# Designing a nanobody against NifZ

The target is NifZ, a nitrogen fixation protein from Pseudomonadota. Its binding site combines acidic loops and short helices with strands bearing hydrophobic side chains.

Target sequence: MMDLRLPRFDWGLTVRACDDIFNDGTYPGEAEGALLVAKDSPGEIVRVGHHEEGNMPLYLVEFANGMVVGCLEEEILPVEGQKP

Starting nanobody: EVQLLESGGGLVQPGGSLRLSCAASGFTIRHYYMSWVRQAPGKGPEWVSGISRIIGITYYARSVKGRFTISRDNSKNTLYLQMNSLRAEDTAVYYCARELVRGPVPDEFRGSDYRGQGTLVTVSS

Folding the sequences together gives this model.
């Protein structure tokens, strides 16, 4: 029986990428290993989910470059002072 | 070519210890959430442990917490599972996996990426 990890963040939260985020091959239209999101890029959480096979929260984040990218909880941080 | 090679399994008595290794090639393990999953005979896969990519935060299934320790050595591109205080119910084939998460819709891209044959751990008196 798997003990689910609860997400720390909710949809609508403004976040930034805390490291470069590369394509693991599952983002369509980009090569595996391509840079999808640069460190410090701002974005907004548009969906919170759970990756059952890996037992981890999964966040879909729309970044300022217009891409909606699956992110691990550790890869995003709330923007201090949450600005509109 | 992405490859994962699990090793370190064997026959051990209850209360014993084993250290599993997962040598990765064709990708950099630091860029992925990595996990160990086990499959006992006649049962479905059971997630055992995971380690985060950036700072190495570790997570464990309730059944193994306090007994197992996941770790990695980025310079050797290798994932480890130290298994202590082994019990008969830990008997399984153990696999390592990289977790694939980037796609814009969760179900379209969900899955653990298994590439190895696993390594058998048998705990028997």
């Amino acid at each position: 029986m798997m003990d689910l990890r609860l997400p720390r963040f909710d949809w609508g939260l403004t976040v930034r990428a805390c490291d470069d985020i590369f394509n693991d091959g599952t983002y369509p239209g980009e090569a595996e290993g391509a840079l999808l999101v640069a460190k410090d890029s701002p974005g907004e959480i548009v969906r919170v989910g759970h990756h059952e096979e890996g037992n981890m929260p999964l966040y879909l984040v729309e970044f300022a470059n217009g891409m909606v990218v699956g992110c691990l909880e550790e890869e995003i941080l709330p923007v201090e002072g949450q600005k509109p | 070519e992405v490859q994962l090679l699990e090793s370190g399994g064997g026959l051990v008595q209850p209360g014993g210890s084993l250290r599993l290794s997962c040598a990765a090639s064709g990708f950099t393990i630091r860029h992925y959430y990595m996990s160990w999953v086990r499959q006992a005979p006649g049962k479905g896969p059971e997630w055992v442990s995971g380690i985060s990519r950036i700072i190495g935060i570790t997570y464990y299934a309730r059944s193994v917490k306090g007994r197992f320790t996941i770790s990695r050595d980025n310079s050797k591109n290798t994932l480890y599972l130290q298994m202590n205080s082994l019990r008969a119910e830990d008997t399984a084939v153990y696999y390592c996996a990289r977790e694939l998460v980037r796609g814009p819709v969760p179900d379209e891209f969900r899955g653990s990426d298994y590439r190895g044959q696993g390594t058998l751990v048998t705990v028997s008196s």

All structures and binding outcomes here are computational predictions, not measured results. Residues are numbered sequentially along each chain, not by an antibody scheme. Each trial makes substitutions in the parent sequence, meaning the best nanobody so far.

## Trial 1

Q: What happens with Leu100 to Asn and Arg110 to Thr, both in CDR3?

A: The design is far less likely to bind, by the model, and is set aside. In the parent, Leu100 rests against target Asp24 and Thr26, while Arg110 grazes target His51 and Glu53. The variant cannot be placed reliably, so contacts offer no explanation.

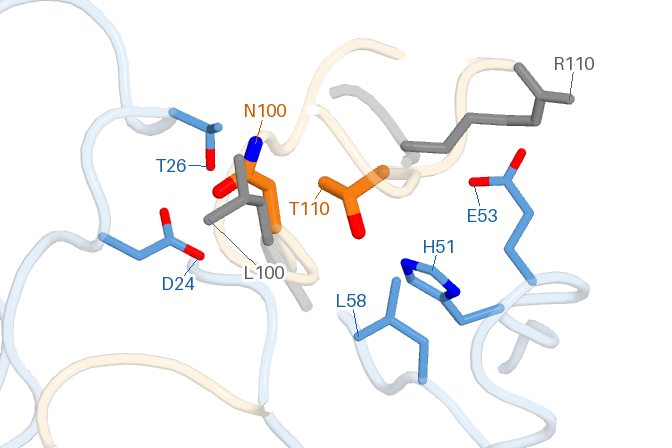
Leu100 to Asn and Arg110 to Thr, with old side chains gray, new ones orange, and target Asp24, Thr26, His51 and Glu53 blue. These views use one predicted model apiece and draw its polar contacts as dashes; the discussion ignores those that don't recur across predictions.

## Trial 2

Q: What about Glu99 to Ile, Leu100 to Asn, Phe109 to Leu and Asp113 to Ser, all in CDR3?

A: Predicted affinity is far higher, and this becomes the parent sequence. Phe109 only brushes target Thr26, whereas Leu109 settles onto target Arg47, Val48, Gly49, Leu58 and Leu60. Ile99 gives up a hydrogen bond to target His51 but adds packing against Glu53, to which binder Ser113 now hydrogen-bonds. Asn100 retains leucine's packing partners, and its backbone bonds to target His51.

Covering a hydrophobic patch and removing negative charges near target Glu53 are both plausible benefits, though no substitution is tested alone.

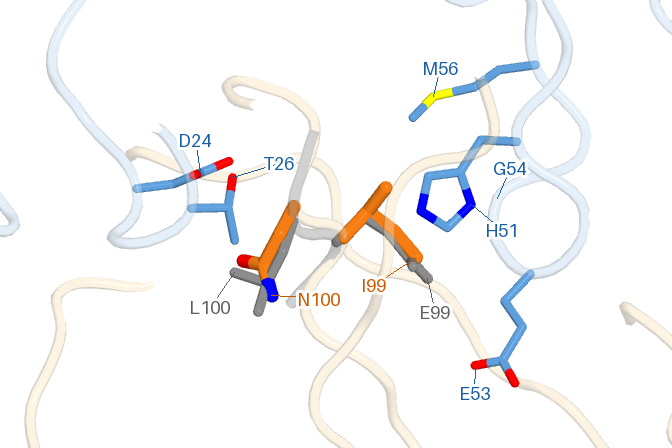
Glu99 to Ile and Leu100 to Asn, with target Asp24, Thr26, His51 and Glu53.

## Trial 3

Q: How does Ser52 to Lys in CDR2 fare alongside Arg102 to Phe, Leu109 to Tyr and Ser112 to His in CDR3?

A: The set is predicted to be strongly deleterious, and the parent stays. No dependable complex emerges. In the parent, Arg102 forms a salt bridge with target Glu75 and hydrogen-bonds to the target backbone at Phe22 and Gly70. A phenylalanine side chain can do neither, which may contribute, although the other substitutions also alter interface residues.

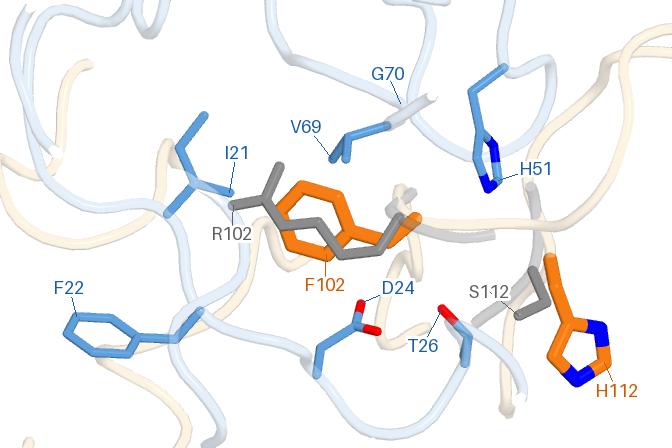
Arg102 to Phe and Ser112 to His, with target Phe22, Asp24, His51 and Gly70.

## Trial 4

Q: What follows from Asn100 to Ser and Gly103 to Asp in CDR3?

A: The variant is predicted to bind more weakly and is dropped. The shorter Ser100 still touches target Thr26 but loses Asp24, while Asp103 preserves glycine's backbone hydrogen bond to target Thr26. Elsewhere, binder Arg53 loses its salt bridge to target Asp19. A looser hold on this acidic loop may be the cause.

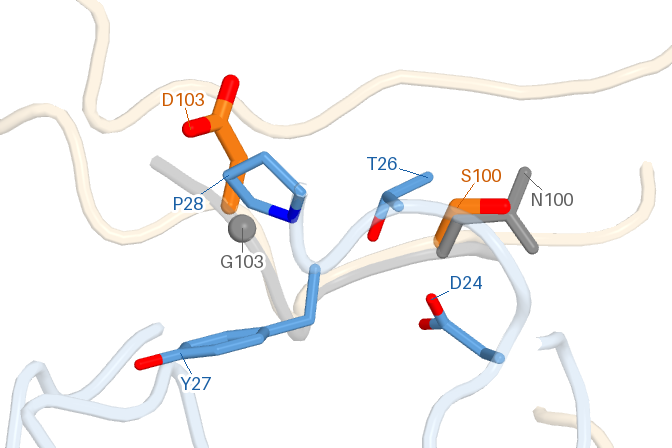
Asn100 to Ser and Gly103 to Asp, with target Asp24, Thr26, Tyr27 and Pro28.

## Trial 5

Q: Suppose Tyr33 to Ile in CDR1 joins Arg98 to His, Gly103 to His and Ser112 to Leu in CDR3?

A: Predicted affinity is much lower, so the parent stands. His98 merely leans on target Asp24, losing arginine's hydrogen bond there and its salt bridge to target Glu32. Ile33 lacks tyrosine's hydrogen bonds to target Arg5 and Gly54, and position 112 loses its backbone bond to target His51. New packing by His103 and Leu112 apparently cannot compensate.

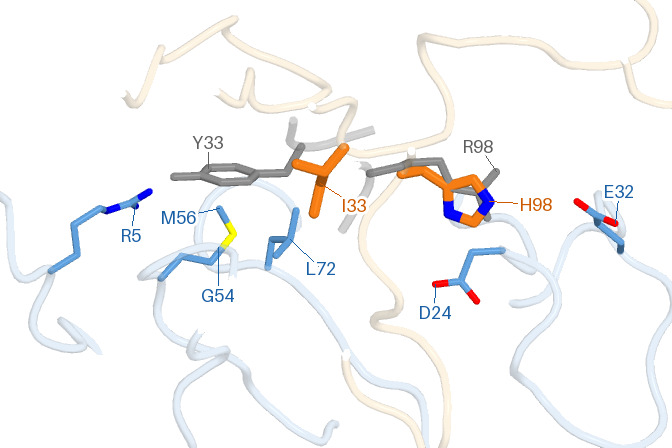
Tyr33 to Ile and Arg98 to His, with target Arg5, Asp24, Glu32 and Gly54.

## Trial 6

Q: What do Tyr32 to Asn in CDR1 and Ser52 to Asn in CDR2 do?

A: The pair is predicted to be deleterious and is not kept. Tyr32 lies against target Asp24, whereas the smaller Asn32 finds no stable partner. Asn52 touches target Glu74 without serine's hydrogen bond, suggesting that a small hydroxyl fits this carboxylate better. Either loss could matter.

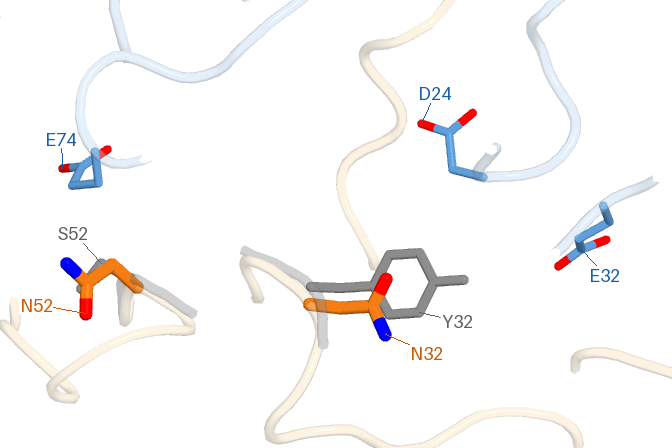
Ser52 to Asn and Tyr32 to Asn, with target Asp24, Glu32 and Glu74.

## Trial 7

Q: And Arg98 to His, Ser112 to Gln and Ser113 to Tyr, at the ends of CDR3?

A: By the model, binding is far less likely, and the parent remains. The variant's placement is uncertain. Histidine may again forfeit the salt bridge to target Glu32, and a bulky tyrosine may not reproduce the bond from Ser113 to target Glu53.

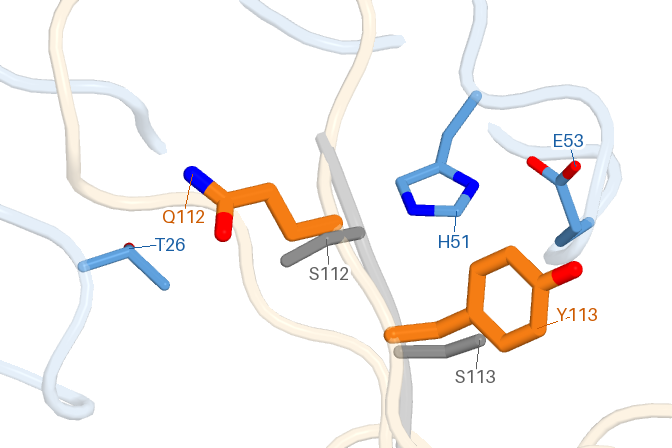
Ser112 to Gln and Ser113 to Tyr, with target Thr26, His51 and Glu53.

## Trial 8

Q: What comes of Gly103 to Asp, Pro106 to Asp and Arg110 to Thr in CDR3?

A: This design is predicted to bind more tightly and becomes the parent sequence. Unlike proline, Asp106 engages target Arg47, through a backbone hydrogen bond. Asp103 packs against target Thr26, and Thr110, like arginine, only skims the target. Binder Pro104 gains packing on target Tyr27 and Val68, and binder Leu109 pairs backbones with target His50, although Asn100 loses its bond to target His51.

Removing proline may let the loop settle differently. Asp103 and Thr110 both appear in earlier rejected designs, so a group's outcome need not apply to each member.

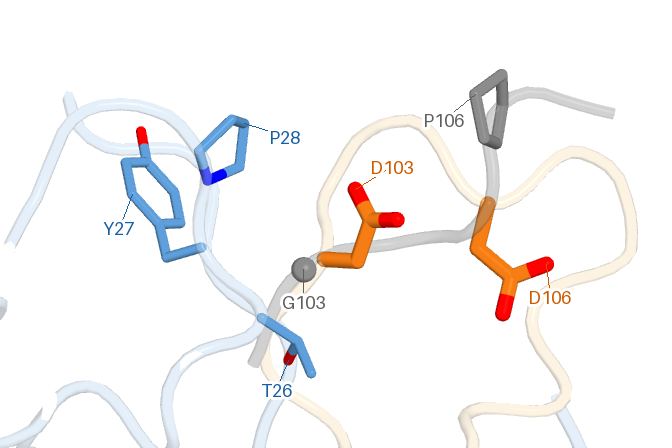
Gly103 to Asp and Pro106 to Asp, with target Thr26, Tyr27 and Pro28.

## Trial 9

Q: How do Tyr33 to Thr in CDR1 and Tyr59 to Trp in CDR2 fare?

A: Together they are predicted to be beneficial, and both enter the parent sequence. Trp59 extends tyrosine's packing from target Arg5 to Met56 and Glu74. Thr33 still touches target Met56 and Leu72 but gives up the hydrogen bonds to Arg5 and Gly54. The smaller threonine may make room for tryptophan's broad ring.

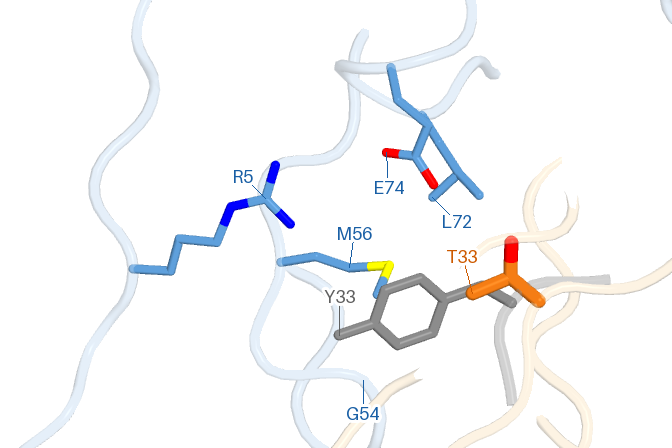
Tyr33 to Thr, with target Arg5, Gly54, Met56 and Leu72.

## Trial 10

Q: What if Ser35 to Ala in CDR1 accompanies Asn100 to Thr, Thr110 to Glu and Ser112 to Ile in CDR3?

A: The variant is predicted to bind much more weakly and is discarded. Ala35 lacks the hydroxyl that bonds to the backbone of target Glu53. Thr100 and Glu110 keep their predecessors' contacts, and Ile112 adds packing on target Thr26. The lost bond and an extra negative charge near target Glu52 may contribute, but the contacts hardly explain so large a drop.

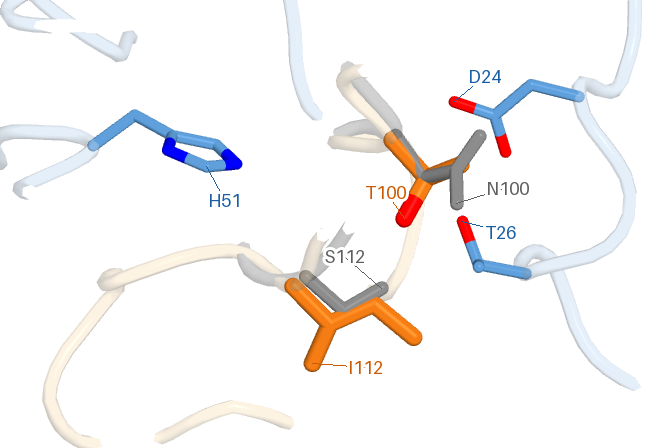
Asn100 to Thr and Ser112 to Ile, with target Asp24, Thr26 and His51.

## Trial 11

Q: What about Ile54 to Lys in CDR2, with Asn100 to Arg, Thr110 to Leu and Ser113 to Asn in CDR3?

A: Predicted affinity is far lower, leaving the parent in place. Lys54 leaves target Glu74 for a salt bridge with Asp19, and Arg100 adds a bond to the backbone of target Asp24. Leu110 and Asn113 change little. However, binder Ser35 and Ser52 lose their hydrogen bonds to target Glu53 and Glu74, suggesting that the new contacts come at the expense of the existing fit.

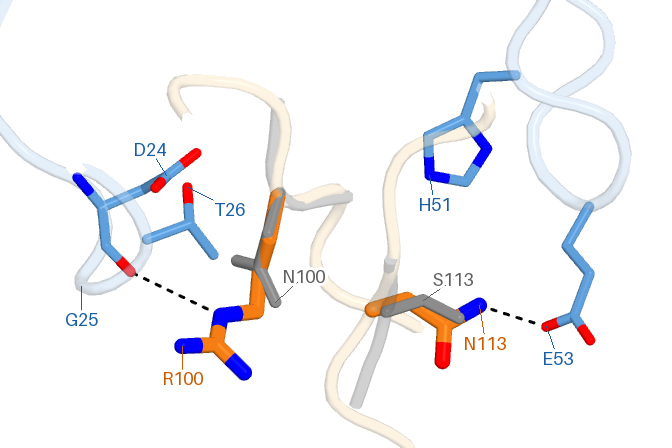
Asn100 to Arg and Ser113 to Asn, with target Asp24, Thr26 and Glu53.

## Trial 12

Q: What is the effect of Trp59 to His in CDR2 and Arg102 to Leu in CDR3?

A: The model finds binding much less likely, and neither is kept. It yields no trustworthy complex. Leucine cannot supply arginine's salt bridge to target Glu75 or its side-chain hydrogen bonds, and histidine offers target Arg5, Met56 and Glu74 a smaller ring. Both plausibly contribute.

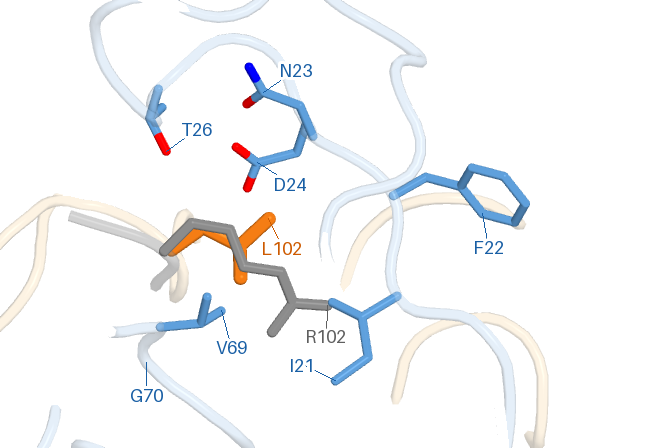
Arg102 to Leu, with target Ile21, Phe22, Asp24 and Gly70.

## Trial 13

Q: Where do Arg53 to Tyr in CDR2 and Leu109 to Phe in CDR3 lead?

A: The pair is predicted to be about neutral, and the parent is retained. Tyr53 exchanges salt bridges with target Asp19 and Glu75 for a hydrogen bond to Glu75 and packing on Leu72. Phe109 covers leucine's patch plus target Tyr59 and Gly70, but loses the backbone bond to His50. Gains and losses seem to cancel.

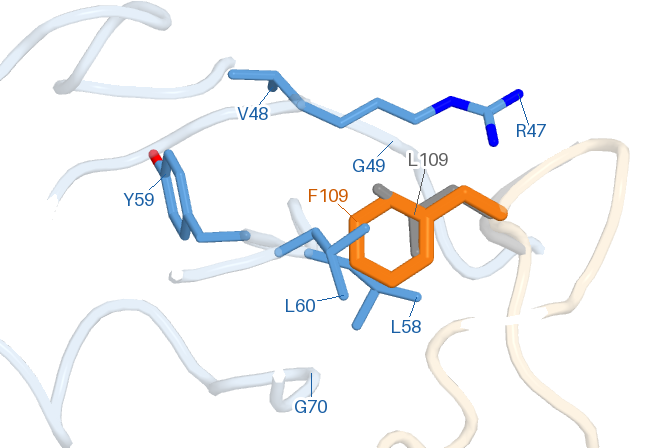
Leu109 to Phe, with target Arg47, Val48, Leu58, Tyr59 and Leu60.

## Trial 14

Q: Suppose Phe27 to Arg in CDR1 comes with Asn100 to Asp, Glu108 to Tyr and Thr110 to Lys in CDR3?

A: Predicted affinity is lower, so the parent stays. Arg27 turns a glancing contact with target Glu32 into a salt bridge, while positions 108 and 110 remain peripheral. Asp100 packs as asparagine does but puts a negative charge beside target Asp24, a repulsion that may outweigh the gain.

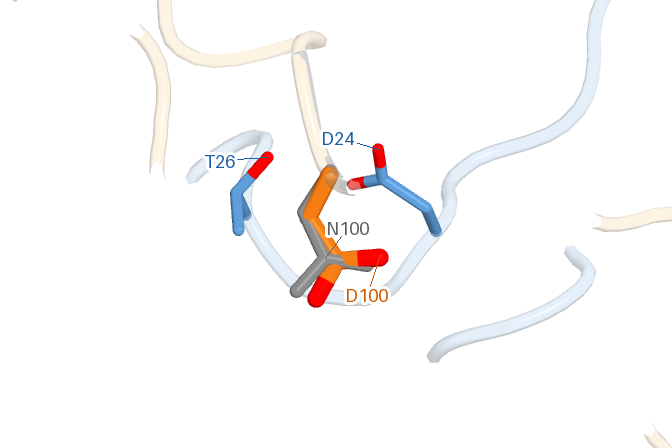
Asn100 to Asp, with target Asp24 and Thr26.

## Trial 15

Q: What happens with Ile54 to Met in CDR2 and Asp103 to Asn in CDR3?

A: Predicted affinity is essentially unchanged, and neither is carried forward. Met54 rests on target Glu74 as isoleucine does, and Asn103 keeps the packing and backbone bond with target Thr26. The charge at binder position 103 therefore seems to matter little.

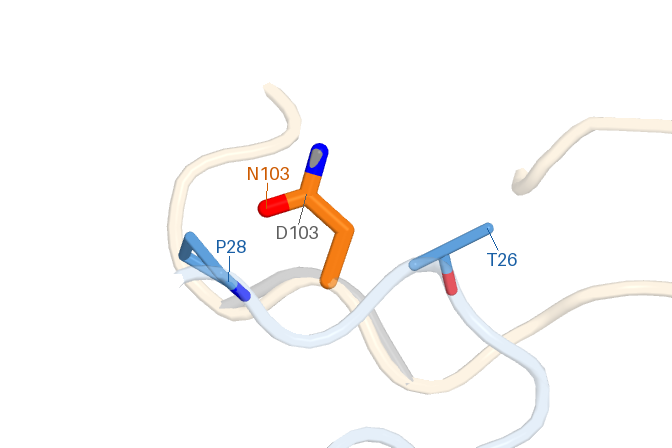
Asp103 to Asn, with target Thr26 and Pro28.

## Trial 16

Q: How does Ile54 to Arg in CDR2 fare with Asn100 to Asp, Asp107 to Pro and Leu109 to Phe in CDR3?

A: The design is predicted to bind far more weakly and is not adopted. Arg54, like lysine earlier, trades target Glu74 for Asp19, and binder Ser52 again loses its hydrogen bond. Asp100 once more sits near the like charge of target Asp24. These seem likelier causes than Pro107, which keeps the backbone bond to target Arg47, or Phe109, which still covers the hydrophobic patch.

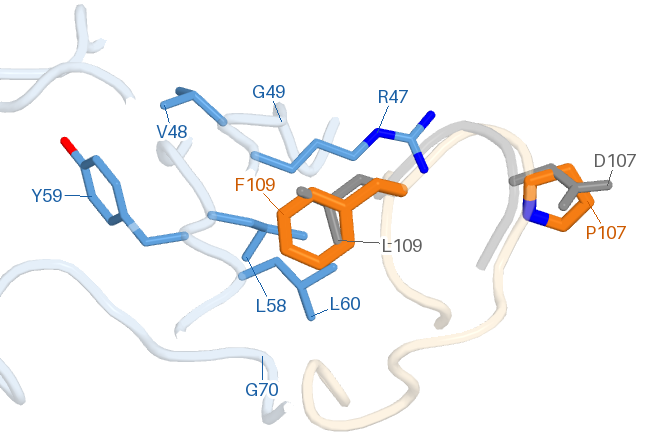
Leu109 to Phe and Asp107 to Pro, with target Arg47, Val48, Leu58 and Leu60.

## What NifZ wants from a binder

The best design comes from trial 9 and includes the substitutions of trials 2 and 8. Its interface is modelled with confidence, and its predicted affinity is far higher than the starting nanobody's.

Final sequence: EVQLLESGGGLVQPGGSLRLSCAASGFTIRHYTMSWVRQAPGKGPEWVSGISRIIGITWYARSVKGRFTISRDNSKNTLYLQMNSLRAEDTAVYYCARINVRDPVDDELTGSSYRGQGTLVTVSS

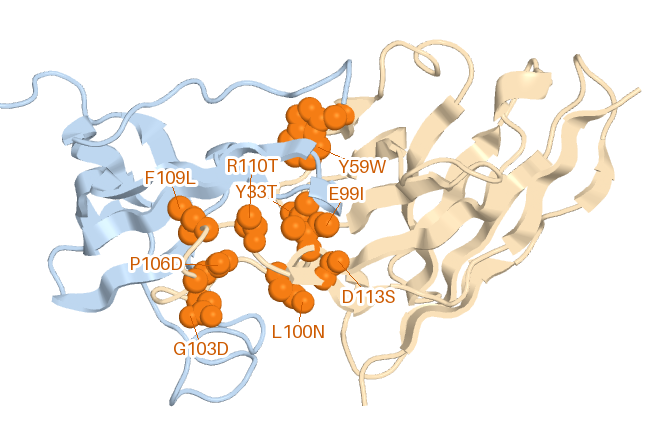
The final complex, with the target pale blue, the binder pale orange and side chains that differ from the start as orange spheres.

The predictions favor an interface led by CDR3. Arg98 and Arg102 pair with target Glu32 and Glu75 and bond to the target backbone. Position 109 suits leucine or phenylalanine against the target's strands, while uncharged Ile99, Asn100 and Ser113 suit the surroundings of target Asp24 and Glu53. Asp103, Asp106 and Thr110 are favored as a group. Outside CDR3, the predictions favor small hydroxyls at 35 and 52, a hydrophobic residue at 54, and Thr33 paired with Trp59.

They disfavor designs that replace Arg98, Arg102 or Ser112, put an acid at 100, or put a positive charge at 54, although each of these is tested only alongside other substitutions. Even on this acidic target, a new salt bridge is not favored when it comes with nearby repulsion or the loss of existing hydrogen bonds.